A site that mixes exposed hydrophobic side chains with charges of both signs asks two things of a binder: it has to cover the greasy parts, and it has to offer partners to the polar groups it cuts off from water. The glutaredoxin domain-containing protein of Candidatus Omnitrophica bacterium 4484_70.2 poses this problem, here to an antibody Fv. All structures and binding changes below are computational predictions, with nothing measured.

The target sequence: MTNLKKDIYLKLMEEIILFSGEGCPACDEVKKHLKNPSRIKIVDVTKDEDYARLAFENDILAIPTVAIKTSDGIKKCELKFEGNTVKAKCGNKEIIL

The starting antibody: VH: QVQLQQSGAELVRPGTSVKVSCKASGYSFTVFYMEWIKQRPGQGLEWIGVIDPINGKTNYNEKFRVKATLTADKSSSTAYMQLSSLTSDDSAVYFCARGNFKYWGQGTLVTVSA VL: DIVMTQAAPSVPVTPGESVSISCRSSKSLLDSDGENELFWFLQRPGQSPQVLIYRASNRASGVPDRFSGSGSGTAFTLRISRVEAEDVGVYYCMQNLQYPLTFGSGTRLEIK

Co-folded model of the target and the binder:
Amino acid sequence: MTNLKKDIYLKLMEEIILFSGEGCPACDEVKKHLKNPSRIKIVDVTKDEDYARLAFENDILAIPTVAIKTSDGIKKCELKFEGNTVKAKCGNKEIIL
Amino acid sequence: QVQLQQSGAELVRPGTSVKVSCKASGYSFTVFYMEWIKQRPGQGLEWIGVIDPINGKTNYNEKFRVKATLTADKSSSTAYMQLSSLTSDDSAVYFCARGNFKYWGQGTLVTVSA
Amino acid sequence: DIVMTQAAPSVPVTPGESVSISCRSSKSLLDSDGENELFWFLQRPGQSPQVLIYRASNRASGVPDRFSGSGSGTAFTLRISRVEAEDVGVYYCMQNLQYPLTFGSGTRLEIK
Repeated sequence: MTNLKKDIYLKLMEEIILFSGEGCPACDEVKKHLKNPSRIKIVDVTKDEDYARLAFENDILAIPTVAIKTSDGIKKCELKFEGNTVKAKCGNKEIIL
Repeated sequence: QVQLQQSGAELVRPGTSVKVSCKASGYSFTVFYMEWIKQRPGQGLEWIGVIDPINGKTNYNEKFRVKATLTADKSSSTAYMQLSSLTSDDSAVYFCARGNFKYWGQGTLVTVSA
Repeated sequence: DIVMTQAAPSVPVTPGESVSISCRSSKSLLDSDGENELFWFLQRPGQSPQVLIYRASNRASGVPDRFSGSGSGTAFTLRISRVEAEDVGVYYCMQNLQYPLTFGSGTRLEIK
């Protein structure tokens, strides 16, 4: 029914994280194509020390990178562009960003 | 090896507060949520709430919203639960468990003695 | 709140036999990905709970294959084949679909 039912489509405390930073044209391109930006935690690794450390500890060494945080931890996703749509493939799961 | 080590048993008086600690080792502390669970003697399990250690965000069972305060200290990899205004109903074993519930602390017995 | 019901407070079993433990939820536990958000735990006497099954049917690592979970929606079953003495304890189901997380009241497995 409504996009206000986003809790129905997200698991408990599931968080989609876009690791980005200033001066990153590829990051800007991803942000430009987000269909659901309110569902995505966009972090700037040059400004947020906690998320920068989280990224480093989880082998997230480049930006832009999308990861999903769940009760099972954090999982790095593969970004894909399909036309005007950007998707994240996280294991067997695809998420339209 | 992943380990959750909880603080020792507490014997406290009604109306006081207590703070239970849960020190994590063997994994990246901020990657996983920390859950807290209550078990009264000889009884079942009740979920108290959860904290995300990286940002301090919490979600509480409404039954415990006033009773319990969850915090996390990233520098020491330690989660805390403070219980306030203690009554005999708060006498229980309290567990911390890492998100996905694969690892549990050993439990902390809190006894509130009249 | 989602109510989790384990109708049997205890189940007696003869070693070597099989047993099933039931759990019902007041609401479907299927999430948006089609996964049933249900855990089974065992709590042995004097110990912390131990996860046996996650997402209704997946065994946690290190859990013997004689434990299996089944069911979907609102009705779930934990089956223990060839029960051993070490299986004695209380079995809890728990839903992980929505906050607050809620447990069943537990089913004690007793050796006859």

Numbering runs sequentially along each chain, without an antibody numbering scheme. In the starting model, the heavy chain covers target Met13, Lys69, the loop around Ser71 and a helix carrying Leu54, while acidic light-chain residues gather around target Lys11. Each mutant is compared with the parent sequence, meaning the best design so far.

Heavy-chain G99Y, in CDR-H3, makes predicted binding far weaker. The glycine only grazes target Ser71, and with tyrosine the antibody has no reliable placement. There may be too little room for a ring.

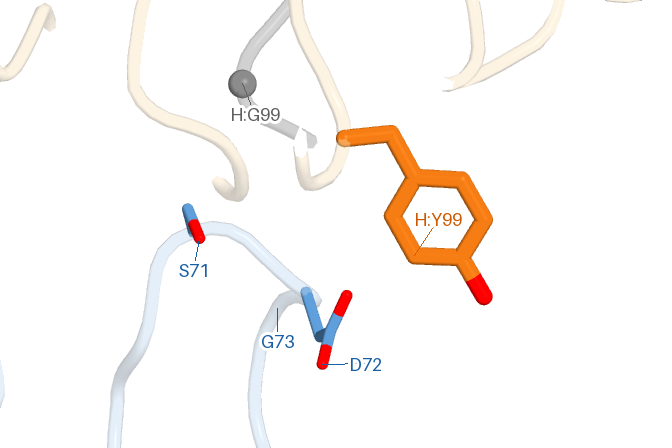
Heavy-chain G99Y beside target Ser71, Asp72 and Gly73, with the old residue gray, the new one orange and the target blue. Each close-up shows one of several predicted models, with close polar atoms joined by dashes; only those that persist from model to model count as bonds in the text.

With heavy-chain Y33N, in CDR-H1, the modelled interface deteriorates sharply. The tyrosine lies against target Met13 and Lys69 and hydrogen-bonds to the Met13 backbone. Asparagine yields no convincing complex, probably because a short amide cannot replace that broad surface.

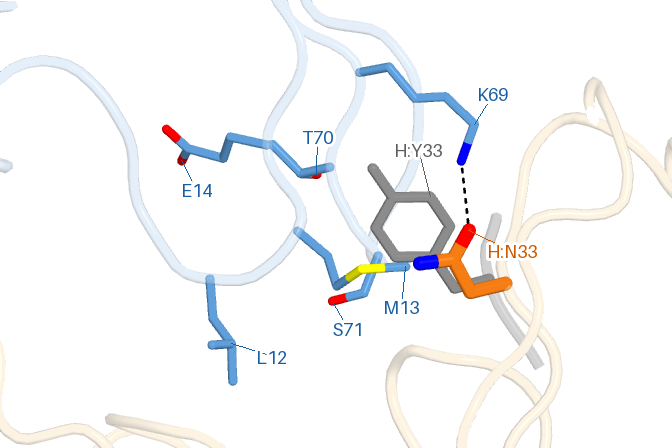
Heavy-chain Y33N with target Met13, Lys69 and their neighbours.

Heavy-chain G99A is expected to enhance affinity. Alanine rests against target Ser71, suggesting that a methyl group fills a small gap left by glycine. Heavy-chain Asn100 changes how it hydrogen-bonds to that serine, heavy-chain Tyr33 gains a bond to the target Lys69 backbone, and heavy-chain Lys57 reaches target Met13. Although the light chain loses a contact with target Tyr9 and a salt bridge to Lys11, this mutant becomes the parent sequence.

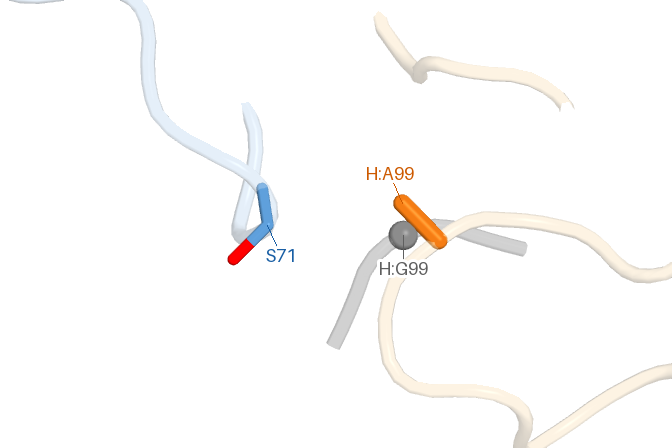
Heavy-chain G99A next to target Ser71.

Predicted binding is much weaker for heavy-chain Y33H. In the parent sequence, tyrosine spans target Met13, Lys69, Thr70 and Ser71; with histidine, the docking is uncertain. A smaller, more polar ring seems a poor substitute despite being aromatic.

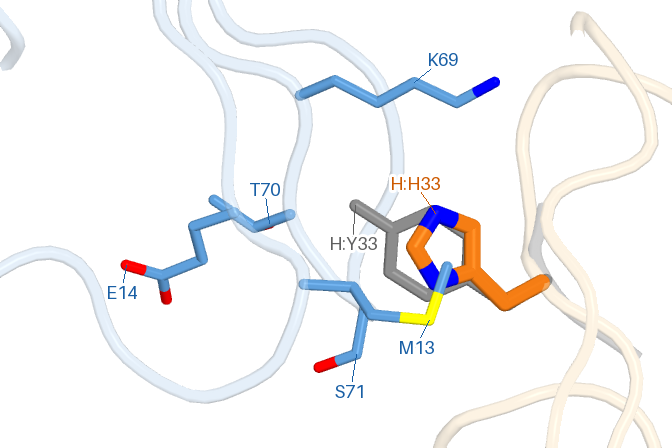
Heavy-chain Y33H overlaid on the parent pose, near target Met13, Lys69, Thr70 and Ser71.

The heavy-chain pair S28D/Y33W is expected to reduce affinity greatly, and no dependable binding arrangement emerges. Ser28 hydrogen-bonds to target Glu57, which could repel an aspartate, while tryptophan may be too bulky for the tyrosine's seat. Either substitution could be responsible.

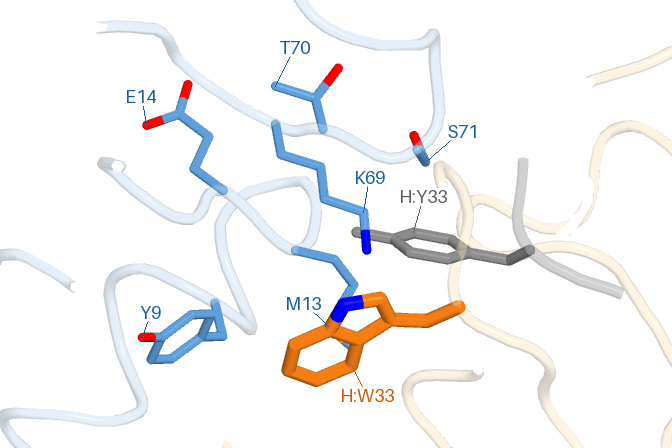
Heavy-chain Y33W among target Tyr9, Met13, Lys69 and Ser71.

With Y33F/L97I, a heavy-chain and a light-chain substitution respectively, the modelled interface improves. Phenylalanine gives up both hydrogen bonds to the target backbone but still covers Met13, Lys69, Thr70 and Ser71, so the ring appears to matter more than the hydroxyl. In CDR-L3, Ile97 brushes target Lys11 and Leu12, where leucine has no consistent contact. The gain cannot be assigned to either substitution alone, and both are carried forward.

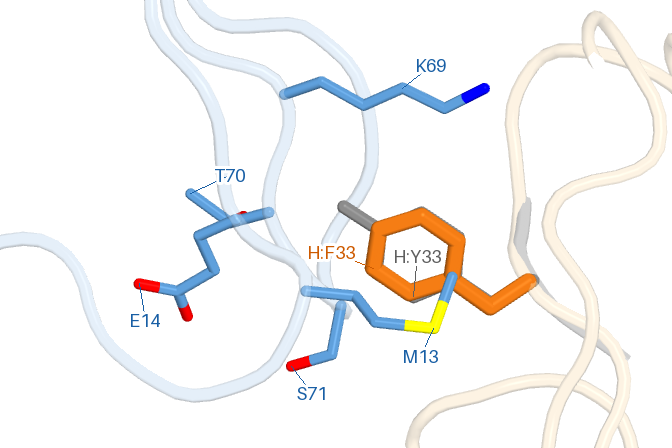
Heavy-chain Y33F alongside target Met13, Lys69, Thr70 and Ser71.

Heavy-chain V31T, in CDR-H1, gives stronger predicted binding. Valine touches target Leu54 and Gly73, whereas threonine sits against Gly73 and Ile74 and hydrogen-bonds to Asn58. Exchanging a methyl for a hydroxyl probably helps by supplying a polar partner with almost no change in shape. Thr31 joins the parent sequence.

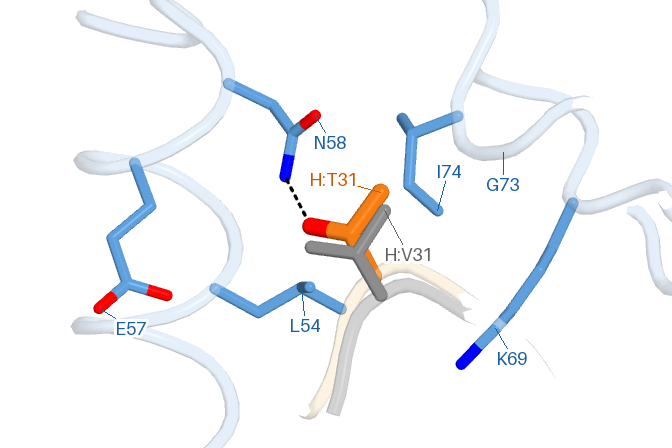
Heavy-chain V31T with target Leu54, Asn58, Gly73 and Ile74.

The modelled interface deteriorates badly with D52L/S32E, in the heavy and light chains respectively. Heavy-chain Asp52, in CDR-H2, forms a salt bridge with target Lys69, and light-chain Ser32 lies against target Tyr9. The mutant cannot be placed with confidence. Removing the lysine's charge partner is a plausible cause, though the new glutamate may contribute.

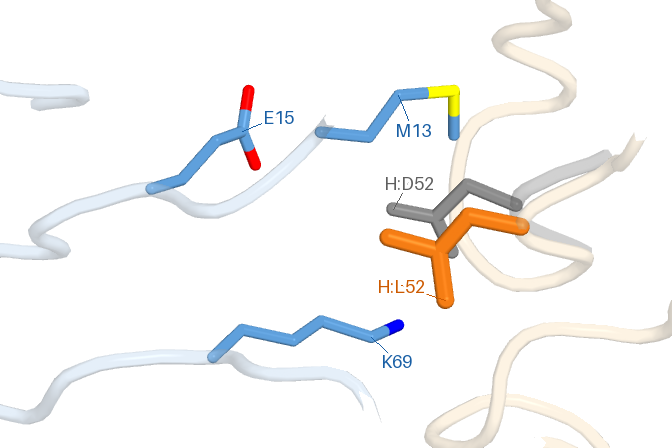
Heavy-chain D52L overlaid on the parent pose, with target Met13, Glu15 and Lys69.

I54V/R55K, again heavy-chain then light-chain, leaves predicted binding about the same. Valine keeps isoleucine's contacts with target Asp50, Tyr51 and Leu54. Lysine loses arginine's salt bridge to target Asp72, while heavy-chain Asn55 gains a hydrogen bond to target Tyr51. These effects may be small or may cancel, and neither substitution is kept.

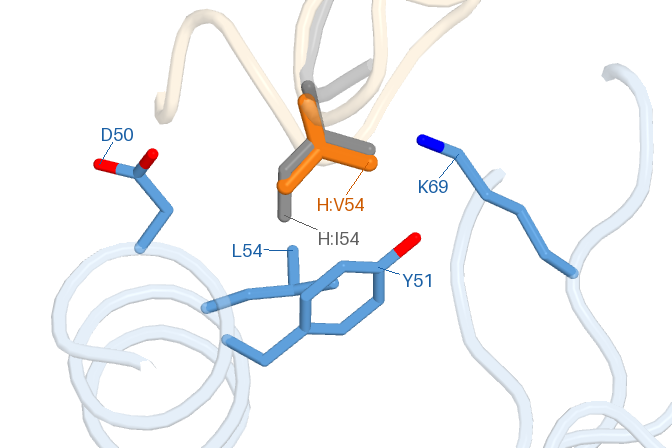
Heavy-chain I54V beside target Asp50, Tyr51 and Leu54.

Heavy-chain N100P has little effect on expected affinity and is not adopted. Asparagine makes a backbone-to-backbone hydrogen bond with target Ser71 and also bonds to Asp72, while proline only skims both. The contacts do not explain why the loss costs so little.

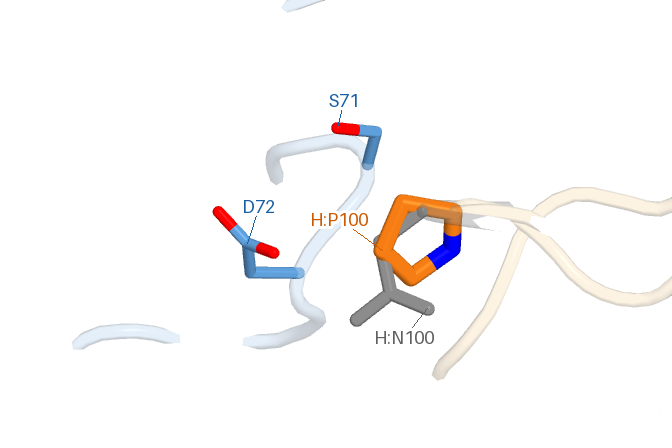
Heavy-chain N100P next to target Ser71 and Asp72.

Predicted binding becomes far weaker with heavy-chain V50S, in CDR-H2. Valine presses against target Met13, but serine finds no lasting contact and the antibody shifts. Heavy-chain Asn59 also leaves that methionine, heavy-chain Phe33 leaves target Thr70, and light-chain Arg55 loses its salt bridge. Nonpolar cover on the methionine seems to help position the wider interface.

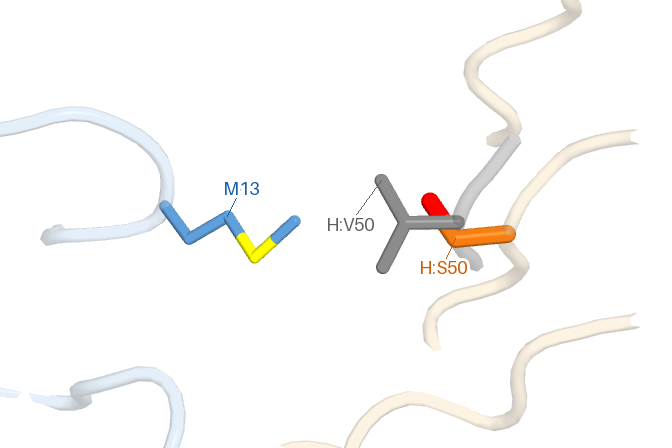
Heavy-chain V50S and target Met13.

For light-chain D31S, in CDR-L1, predicted affinity is essentially unchanged, and the parent sequence stays. Aspartate's salt bridge to target Lys11 disappears with nothing in its place. It may be dispensable because light-chain Glu37 also pairs with that lysine.

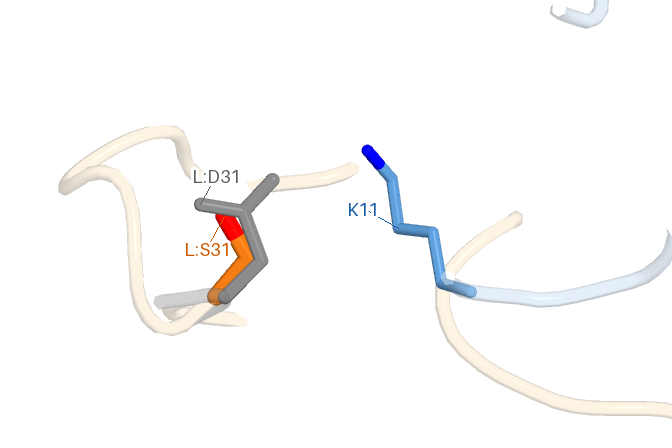
Light-chain D31S and target Lys11.

Heavy-chain D52E is expected to reduce affinity sharply. Like aspartate, glutamate pairs with target Lys69 and lies close to the negative charge of target Glu15. However, neither it nor heavy-chain Phe33 now nestles against that lysine, and light-chain Glu37 loses its salt bridge to target Lys11. One extra methylene apparently disturbs the fit even with the charge preserved.

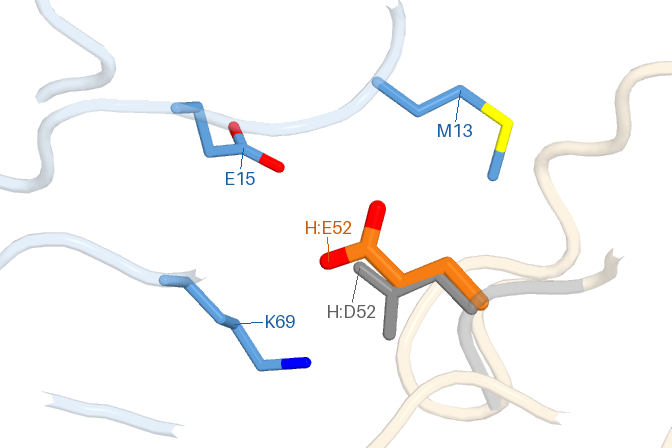
Heavy-chain D52E near target Met13, Glu15 and Lys69.

Predicted binding holds roughly steady with light-chain D31W. Tryptophan trades the salt bridge for contact with target Leu10 and Lys11. Nearby, light-chain Ser32 gains a hydrogen bond to the target Ile8 backbone, and light-chain Asp33 loses its pairing with target Lys93. The position seems to accept very different side chains, and the aspartate is retained.

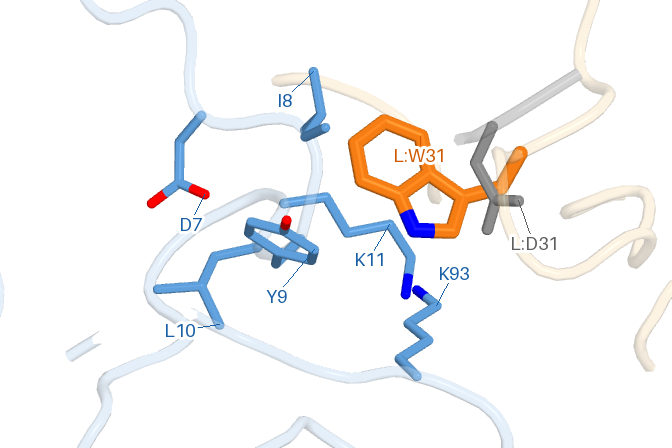
Light-chain D31W beside target Ile8, Tyr9, Leu10, Lys11 and Lys93.

Heavy-chain T31I makes predicted binding weaker. Threonine's hydrogen bond to target Asn58 and its close fit against Gly73 and Ile74 give way to glancing contacts. As with valine, the lack of a hydroxyl is a likely handicap, and extra hydrocarbon does not make up for it.

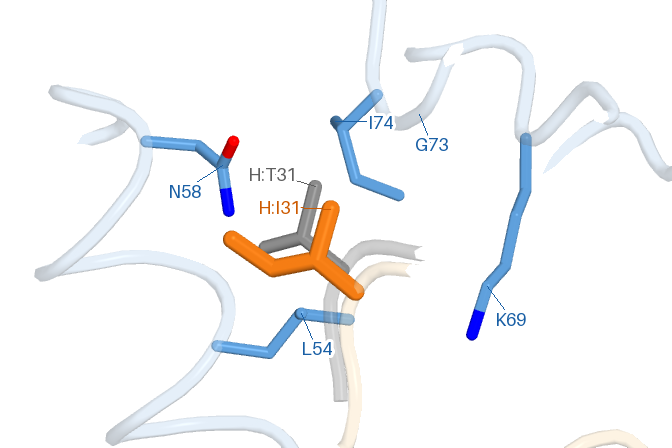
Heavy-chain T31I among target Leu54, Asn58, Gly73 and Ile74.

With heavy-chain T31F/I54L, the modelled interface deteriorates severely. Phenylalanine lies on target Leu54 and Glu57, giving up threonine's contacts with Asn58, Gly73 and Ile74. The new leucine keeps target Asp50 and Tyr51 but touches Lys69 in place of target Leu54. The lost hydrogen bond and the rearranged packing could both contribute.

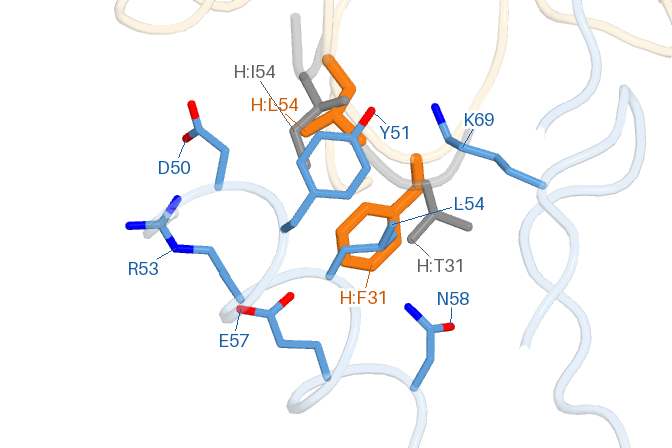
Heavy-chain T31F/I54L with target Asp50, Tyr51, Leu54, Glu57, Asn58 and Lys69.

Heavy-chain T31F/F33Y gives much weaker predicted binding, with no trustworthy structure to compare against the parent's contacts at target Asn58, Met13 and Lys69. Tyrosine at position 33 is accommodated in earlier designs, so suspicion falls on the bulky Phe31, though it is never tested alone.

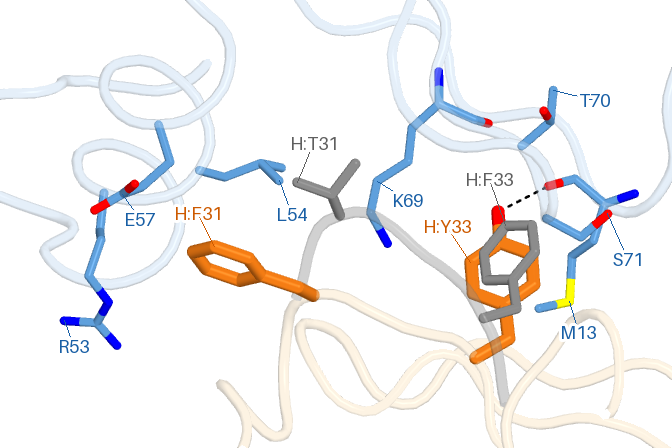
Heavy-chain T31F/F33Y near target Met13, Leu54, Glu57 and Lys69.

The best design therefore carries heavy-chain V31T/Y33F/G99A and light-chain L97I. Its interface is modelled with confidence, and its predicted binding is far stronger than that of the starting antibody.

The final sequence: VH: QVQLQQSGAELVRPGTSVKVSCKASGYSFTTFFMEWIKQRPGQGLEWIGVIDPINGKTNYNEKFRVKATLTADKSSSTAYMQLSSLTSDDSAVYFCARANFKYWGQGTLVTVSA VL: DIVMTQAAPSVPVTPGESVSISCRSSKSLLDSDGENELFWFLQRPGQSPQVLIYRASNRASGVPDRFSGSGSGTAFTLRISRVEAEDVGVYYCMQNIQYPLTFGSGTRLEIK

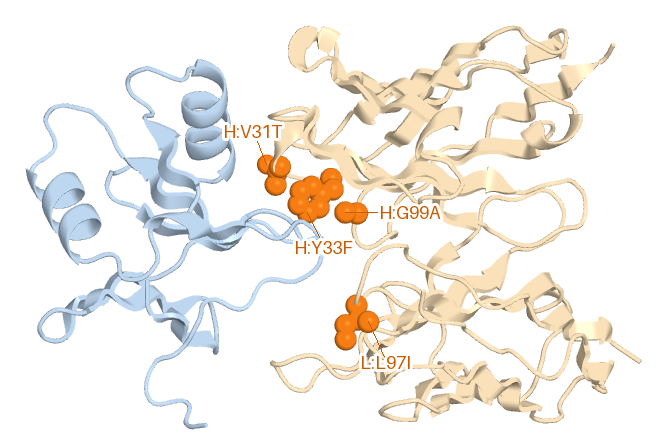
The whole final complex, with the target pale blue, the antibody pale orange and the side chains that differ from the start as orange spheres.

Against this target, the predictions favor a closely fitted heavy-chain core around target Met13 and Lys69. That means a six-membered aromatic ring at heavy-chain position 33, a nonpolar side chain such as valine at 50, and aspartate at 52, where length appears to count even when charge is kept. Beside this core, they favor heavy-chain Thr31 as a compact hydrogen-bonding partner for target Asn58, and heavy-chain Ala99 as a small filler against target Ser71.

There is more latitude at light-chain position 31 and heavy-chain position 100, and heavy-chain Val54 is tolerated together with light-chain Lys55, though none of these alternatives brings a predicted gain. The things to avoid on the heavy chain are a large ring at 99, larger hydrophobic residues at 31, smaller polar residues at 33 or 50, and a longer acid at 52. Here the modelled gains come from very small adjustments, on the scale of a methyl or a hydroxyl group.